Scientist: The target is a porphobilinogen deaminase C-terminal domain-containing protein from Streptomyces: MGDTAVDAHVRAERALLAELHGGCSVPVGAYAQTRPDGSLSLFAQVTSLDGAWRIEGTLSGPMGEPEKLGAALAAELIDQGARSILDAIRGESAVSR

The starting design is a 70-residue minibinder: PPSFRFSRTFLERVRDFIDEGSTLELEKNGNDFIIEMDEDGNLIFIFRGQRVIVPPDLGDAPFVVLEFDN

Folding the sequences together gives this model.
């Protein structure tokens, strides 16, 4: 029970992560779950390395297209400034190496 | 009055995701929004019982600012 919902959760989380950074290690958390009404809820958080800056949000809706849910939440986090946090982390890493 | 910025990218992705009659719920920074789409393709943002309509054609706007009364 829950195998189809688990697939939807993973697909939503992966789509969000792909939109934000394309696969490198970055401080992005993503957590999907099925709500009691059967809808899909996706929570995501982008945190600076020192923890001083945090951007987060939750988007919930129909479960039928979990990749689109993930992509929409990623755009919202970018609008909040997630790209700036991630760019700063990557720029600092590049300078260090 | 509270105001919130939503990018063209976010609005387009919501429009791609949501069907007519479907409801999305967005929570960010302690603010809860309900987003619906009507038969004409307008997105309807609902915040604290107030409704703001975002038409499907944004022209060249890179984002919209939604303002709500207290």
């Amino acid at each position: 029970m829950g195998d189809t919902a688990v697939d939807a959760h993973v697909r939503a989380e992966r789509a969000l992560l792909a939109e934000l950074h394309g696969g490198c290690s970055v401080p992005v958390g993503a957590y999907a779950q099925t709500r009691p009404d059967g809808s899909l809820s996706l929570f995501a958080q982008v945190t600076s390395l020192d923890g001083a800056w945090r951007i987060e949000g939750t988007l919930s809706g129909p479960m039928g297209e979990p990749e689109k849910l993930g992509a929409a939440l990623a755009a919202e986090l970018i609008d909040q400034g997630a790209r700036s946090i991630l760019d700063a982390i990557r720029g600092e890493s590049a300078v260090s190496r | 009055p509270p105001s919130f910025r939503f990018s063209r990218t976010f609005l387009e992705r919501v429009r791609d995701f949501i069907d007519e009659g479907s409801t999305l719920e967005l929570e960010k920074n302690g603010n809860d929004f309900i987003i619906e789409m009507d038969e004409d393709g307008n997105l309807i943002f609902i915040f604290r019982g107030q409704r703001v309509i975002v038409p499907p054609d944004l022209g060249d706007a890179p984002f919209v600012v939604l303002e709500f009364d207290n």

How does it sit?

Colleague: Every structure and outcome here is computed, not measured. The binder's first helix lies against a target helix, with Phe10 on the target's Ala72, Ala75 and Glu76, Arg13 salt-bridged to target Glu19, and Phe17 around target Pro62 and Leu69. On the binder's second strand, Glu25 and Glu27 pair backbones with target Ser60 and Thr58, Leu24 and Leu26 cover target Leu59, and Lys28 forms a salt bridge with target Glu76.

Scientist: Does the first step, F10T+F17L, make the binder stickier?

Colleague: Yes, it is predicted to be stickier, and both swaps are kept. Binder Thr10 leaves target Ala72 but adds hydrogen bonds to Asp79 and the backbone of Ala75 and Glu76. Binder Leu17 keeps target Pro62, Lys68 and Leu69, giving up Gly61 and Glu65. The new polar bonds may outweigh the lost packing, though neither swap is isolated.

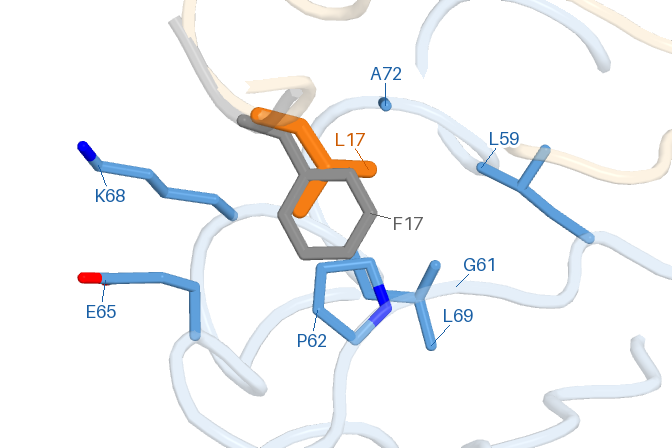
F17L near target Pro62, Lys68 and Leu69, with the old side chain gray, the new one orange and target residues blue. In every panel, a dashed line is a polar contact in that particular model; the discussion ignores those that don't recur across predictions.

Scientist: Does R13K+L26F disrupt association with the target?

Colleague: Yes, predicted association is badly disrupted. Binder Lys13 keeps the bridge to target Glu19 but loses arginine's hydrogen bond to the Ala71 backbone. Binder Phe26 reaches additional target residues, Thr58 and Leu73, so wider contact need not mean a better fit.

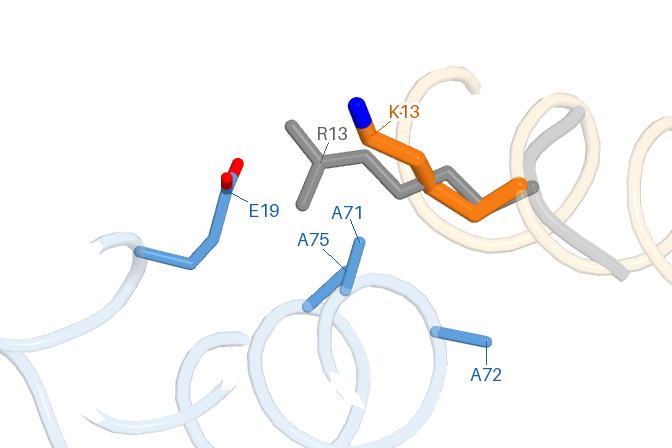
R13K beside target Glu19, Ala71 and Ala72.

Scientist: Is binding preserved, improved or reduced after F6N+T10E+L24Y?

Colleague: Greatly reduced in the prediction, with no reliable placement. Binder Phe6, on the first strand, had rested on target Glu76, and binder Leu24 on target Leu59. Replacing the binder's Thr10 with glutamate would put negative charge beside target Glu76 and Asp79, a plausible source of repulsion.

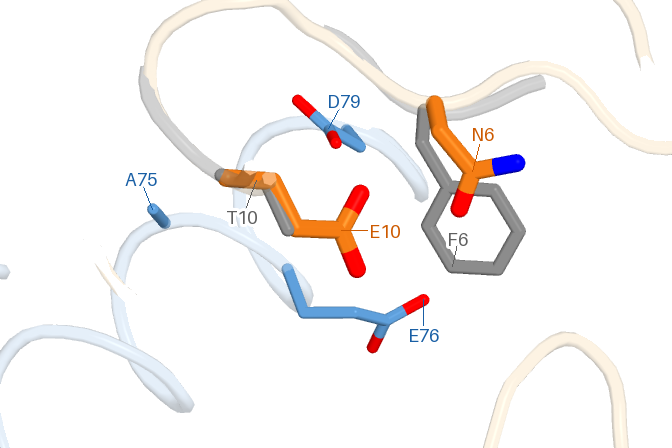
T10E and F6N overlaid on the earlier pose, near target Glu76 and Asp79.

Scientist: Would R13N+D16A+K28L be preferred over the best design so far?

Colleague: No, it is predicted to bind far less well. All three positions still touch the target, but their respective salt bridges to its Glu19, Lys68 and Glu76 vanish. Packing apparently cannot replace that set of charge pairs.

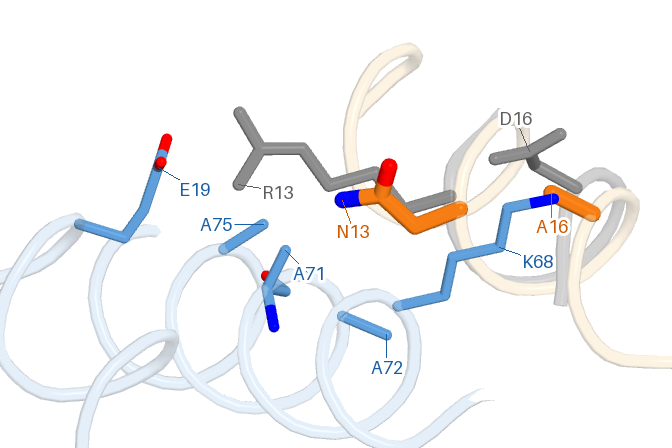
R13N and D16A with target Glu19, Lys68 and Ala71.

Scientist: In your view, does D32R+Q50E make it stick better?

Colleague: No, predicted binding stays roughly where it was, and the swaps are dropped. These positions, on the binder's third and fifth strands, make no lasting target contact before or after.

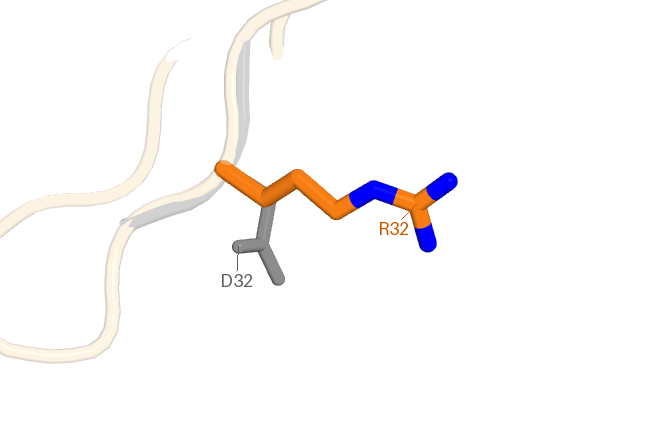
D32R, with no target residue close enough to draw.

Scientist: Does L17K+E27L make it stickier?

Colleague: No, it is modelled as far less sticky, without a dependable pose. Binder Glu27 had bonded through its backbone, which leucine could also do. Binder Lys17 is the likelier problem, bringing positive charge to a largely nonpolar patch beside target Lys68.

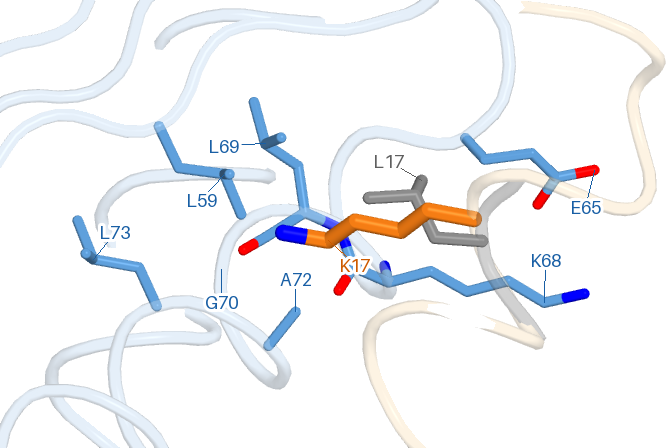
L17K overlaid on the earlier pose, near target Lys68 and Leu69.

Scientist: Does F6M+L17M+L24I disrupt association?

Colleague: Yes, severely, in the prediction. Binder Met6 only grazes target Glu76, binder Met17 trades target Pro62 for Leu59, and binder Ile24 shifts from target Leu59 to Ser60 and Gly61. All remain hydrophobic, which suggests that shape matters too.

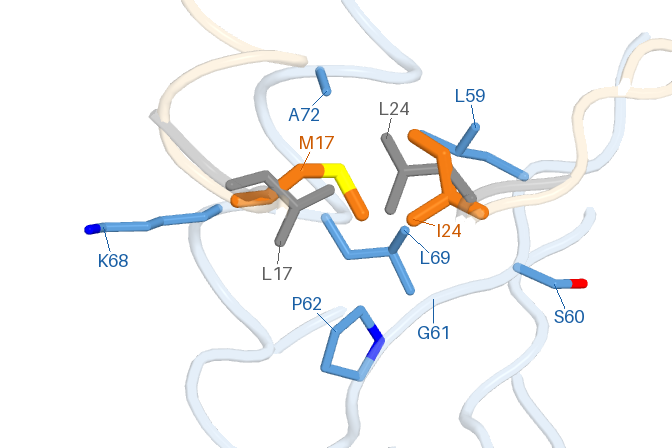
L17M and L24I around target Leu59, Ser60 and Pro62.

Scientist: Does S7Y+L26N+K28H preserve, improve or reduce binding?

Colleague: Computed binding falls sharply, and the pose becomes uncertain. The binder's Ser7 had hydrogen-bonded to target Asp79, its Leu26 had covered target Leu59, and its Lys28 had paired with target Glu76. Each replacement plausibly suits that job less well.

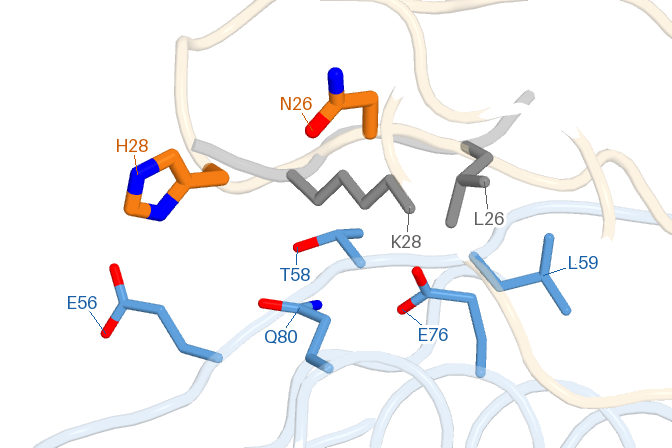
K28H and L26N overlaid on the earlier pose, near target Leu59, Glu76 and Gln80.

Scientist: Would T10R+R13E be preferred for engaging the target?

Colleague: No, predicted binding is far worse, with no convincing arrangement. Binder Glu13 would face a like charge in target Glu19, and binder Arg10 may be too long to reproduce threonine's bonds to the target helix.

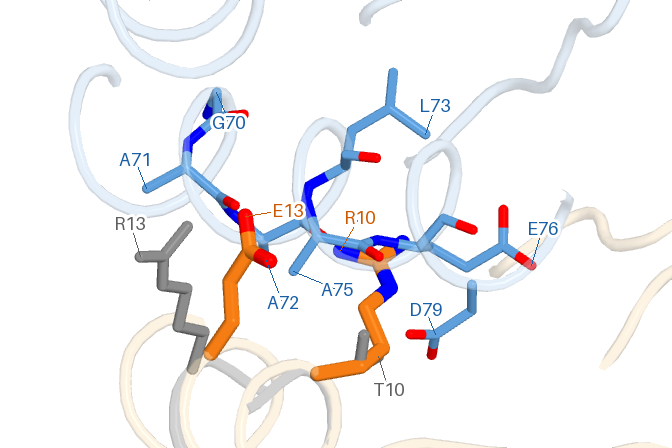
T10R and R13E overlaid on the earlier pose, along target Ala71, Glu76 and Asp79.

Scientist: What about R5K+E25K+K28D: does it stick better?

Colleague: No, it is expected to bind worse. Binder position 5 just brushes target Asp79 either way. Binder Lys25 loses glutamate's salt bridge to target Arg35, while binder Asp28 sets a negative charge beside target Glu76, probably turning attraction into repulsion.

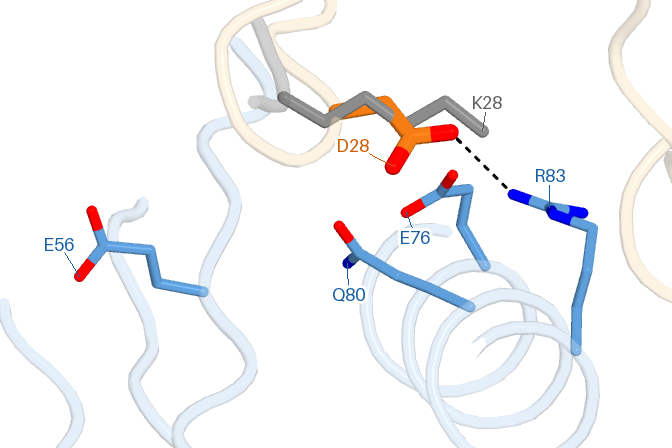
K28D near target Glu56, Glu76 and Gln80.

Scientist: Is the binder stickier with L17S+E27Q?

Colleague: No, it is predicted to be about equally sticky, so neither swap is kept. Binder Ser17 loses target Pro62 and Leu69 but hydrogen-bonds to the Lys68 backbone, perhaps compensating. Binder Gln27 retains the backbone pairing with target Thr58.

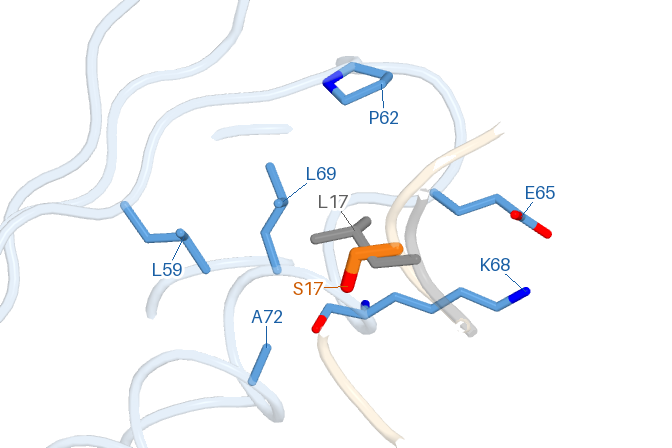
L17S beside target Pro62, Lys68 and Leu69.

Scientist: Does F6V+E25D disrupt association?

Colleague: Yes, modelled association suffers greatly, and no trustworthy pose emerges. Both binder side chains shrink, one formerly against target Glu76, the other bridged to target Arg35. Those contacts alone don't explain so large an effect.

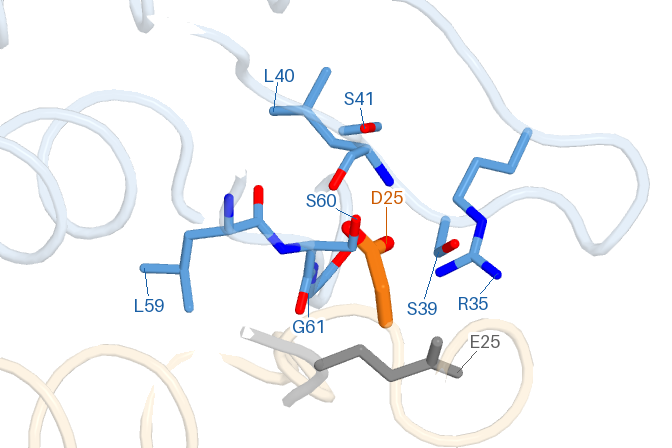
E25D overlaid on the earlier pose, near target Arg35 and Ser60.

Scientist: And after F6Y+E25A, is binding preserved, improved or reduced?

Colleague: Preserved in the prediction, leaving the best design so far unchanged. Binder Tyr6 keeps an aromatic ring on target Glu76. Binder Ala25 loses the bridge to target Arg35 but still pairs with the Ser60 backbone, so that bridge looks dispensable.

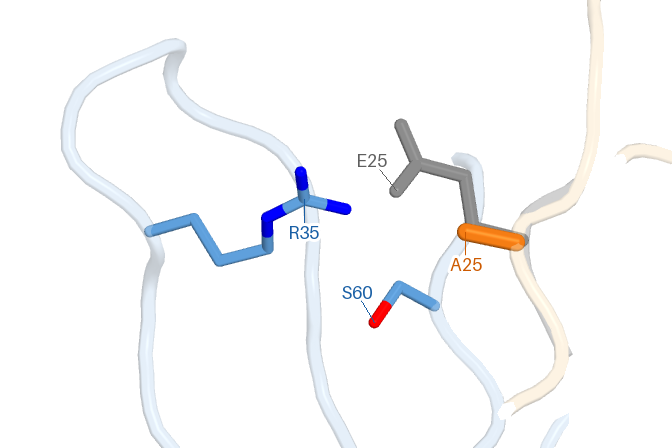
E25A with target Arg35 and Ser60.

Scientist: Would R13I+L17E+E25T be preferred over the best design so far?

Colleague: No, it is predicted to bind far worse and cannot be placed with confidence. Binder Ile13 cannot make arginine's polar bonds to target Glu19 and Ala71, and binder Glu17 would put charge against target Leu69. Either could contribute.

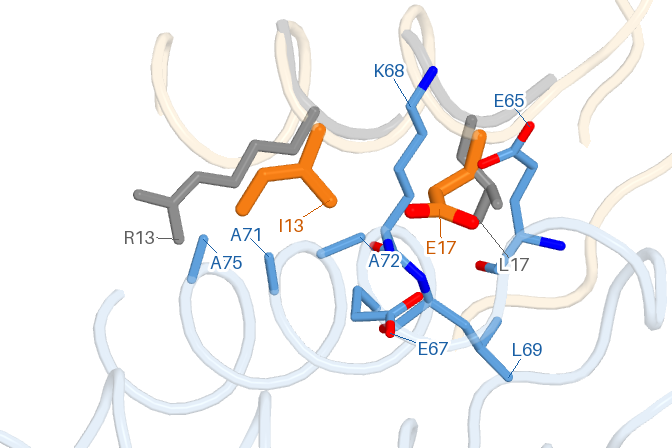
R13I and L17E overlaid on the earlier pose, near target Lys68, Leu69 and Ala71.

Scientist: Would you say R5P+L17V+L26F makes it stick better?

Colleague: No, computed binding is much worse. Binder Pro5 still skims target Asp79, but binder Val17 loses target Pro62, and binder Asp16 loses its bridge to target Lys68. Binder Phe26 keeps leucine's partners, yet accompanies a large drop again, so its bulk is suspect.

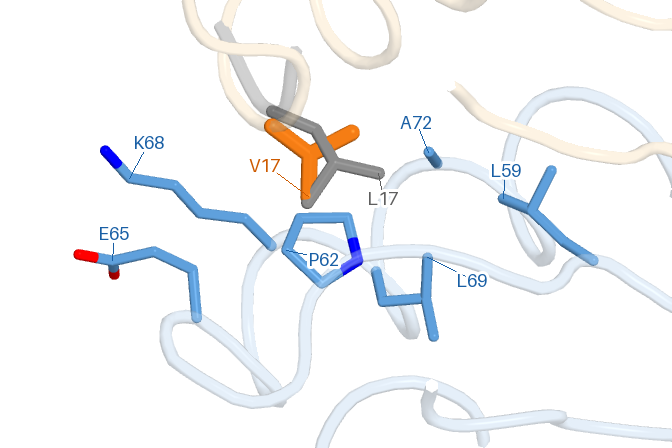
L17V near target Pro62, Lys68 and Leu69.

Scientist: Does L17A+E27A make it stickier?

Colleague: No, predicted stickiness is about equal, and the swaps are set aside. Binder Ala17 touches only target Lys68, but the binder's loop residue Asp19 now meets target Pro62, possibly offsetting that. Binder Ala27 still pairs with target Thr58, as a backbone bond allows.

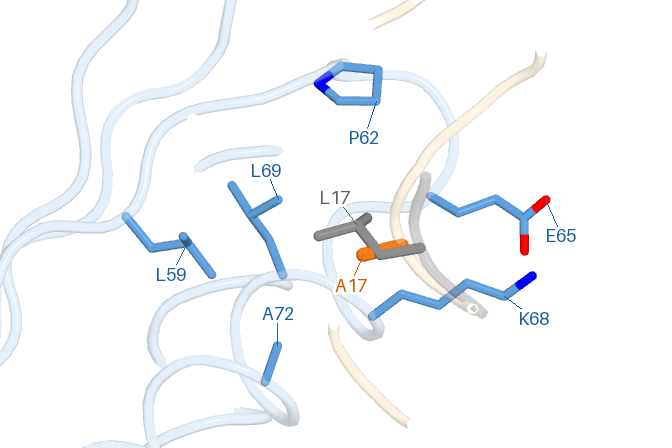
L17A among target Pro62, Lys68 and Leu69.

Scientist: Does V14L+D19Q+K28R disrupt association?

Colleague: No, predicted association is promoted, and this step becomes the best design so far. In the binder's helix, Val14 hardly reached target Ala72, whereas Leu14 rests on target Leu59, which binder Leu24 releases. Binder Gln19 gains target Pro62, and binder Arg28 keeps the bridge to target Glu76. Longer reach may help, but no single swap can take the credit.

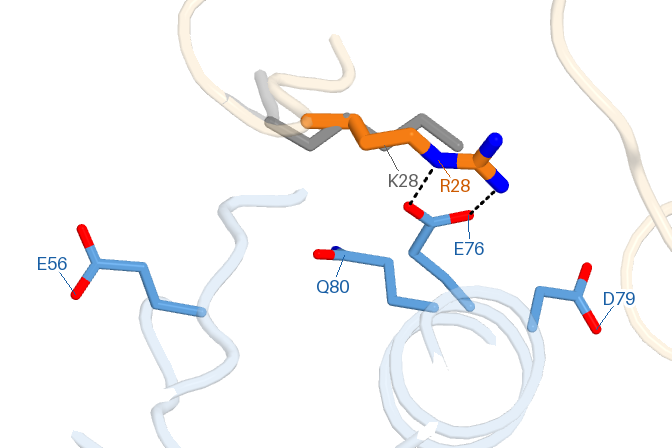
K28R near target Glu76 and Gln80.

Scientist: From there, does R13K+L14E preserve, improve or reduce binding?

Colleague: It reduces predicted binding. Binder Glu14 gives up target Leu59 and sits near the like-charged Glu76. The binder's Lys13 and Thr10 also lose hydrogen bonds to the target backbone at Ala71 and Glu76, respectively. Packing gained elsewhere apparently cannot make up for this.

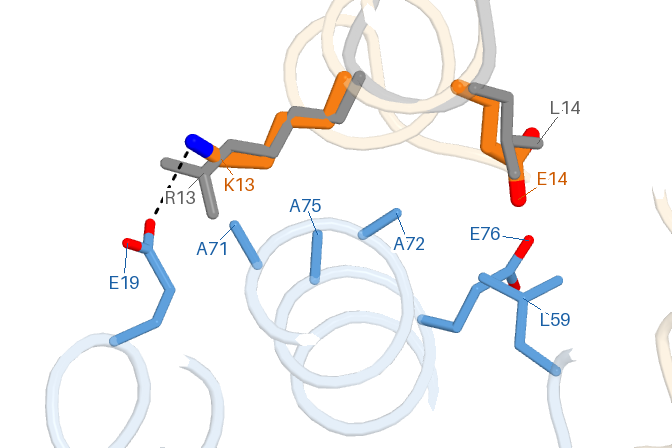
R13K and L14E with target Glu19, Leu59 and Glu76.

Scientist: Which design is best overall?

Colleague: The one carrying F10T+V14L+F17L+D19Q+K28R, which has a confidently modelled interface and is predicted to bind far better than the start: PPSFRFSRTTLERLRDLIQEGSTLELERNGNDFIIEMDEDGNLIFIFRGQRVIVPPDLGDAPFVVLEFDN

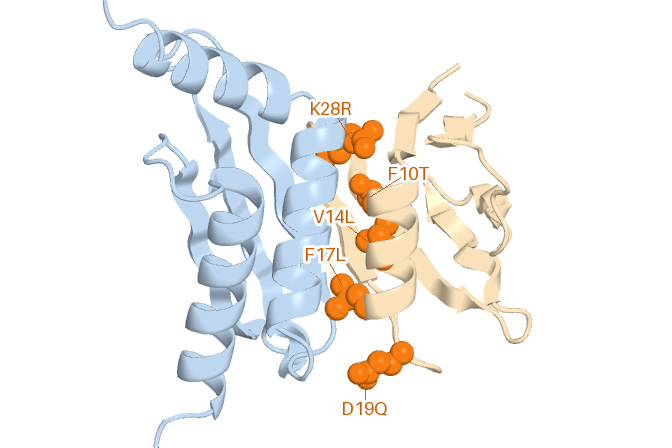
The final complex, target pale blue and binder pale orange, with side chains changed from the start as orange spheres.

Scientist: So what does this target want from a binder?

Colleague: The swaps came in groups, so individual preferences are inferences. The predictions favor small hydroxyl side chains at binder positions 7 and 10, bonding to target Asp79. They also favor complementary charges: binder Arg13 for target Glu19 and the Ala71 backbone, binder Asp16 for target Lys68, and arginine or lysine at binder position 28 for target Glu76.

Leucines at binder positions 14 and 26 cover target Leu59, while binder Leu17 and Gln19 meet target Pro62. Serine or alanine seems tolerable at 17. Binder positions 25 and 27 appear to serve mainly through backbone pairing with the target's strand.

In the binder, the predictions argue against acids at 10, 13, 14 or 28, either charge at 17, phenylalanine at 26, and losing the aromatic ring at 6.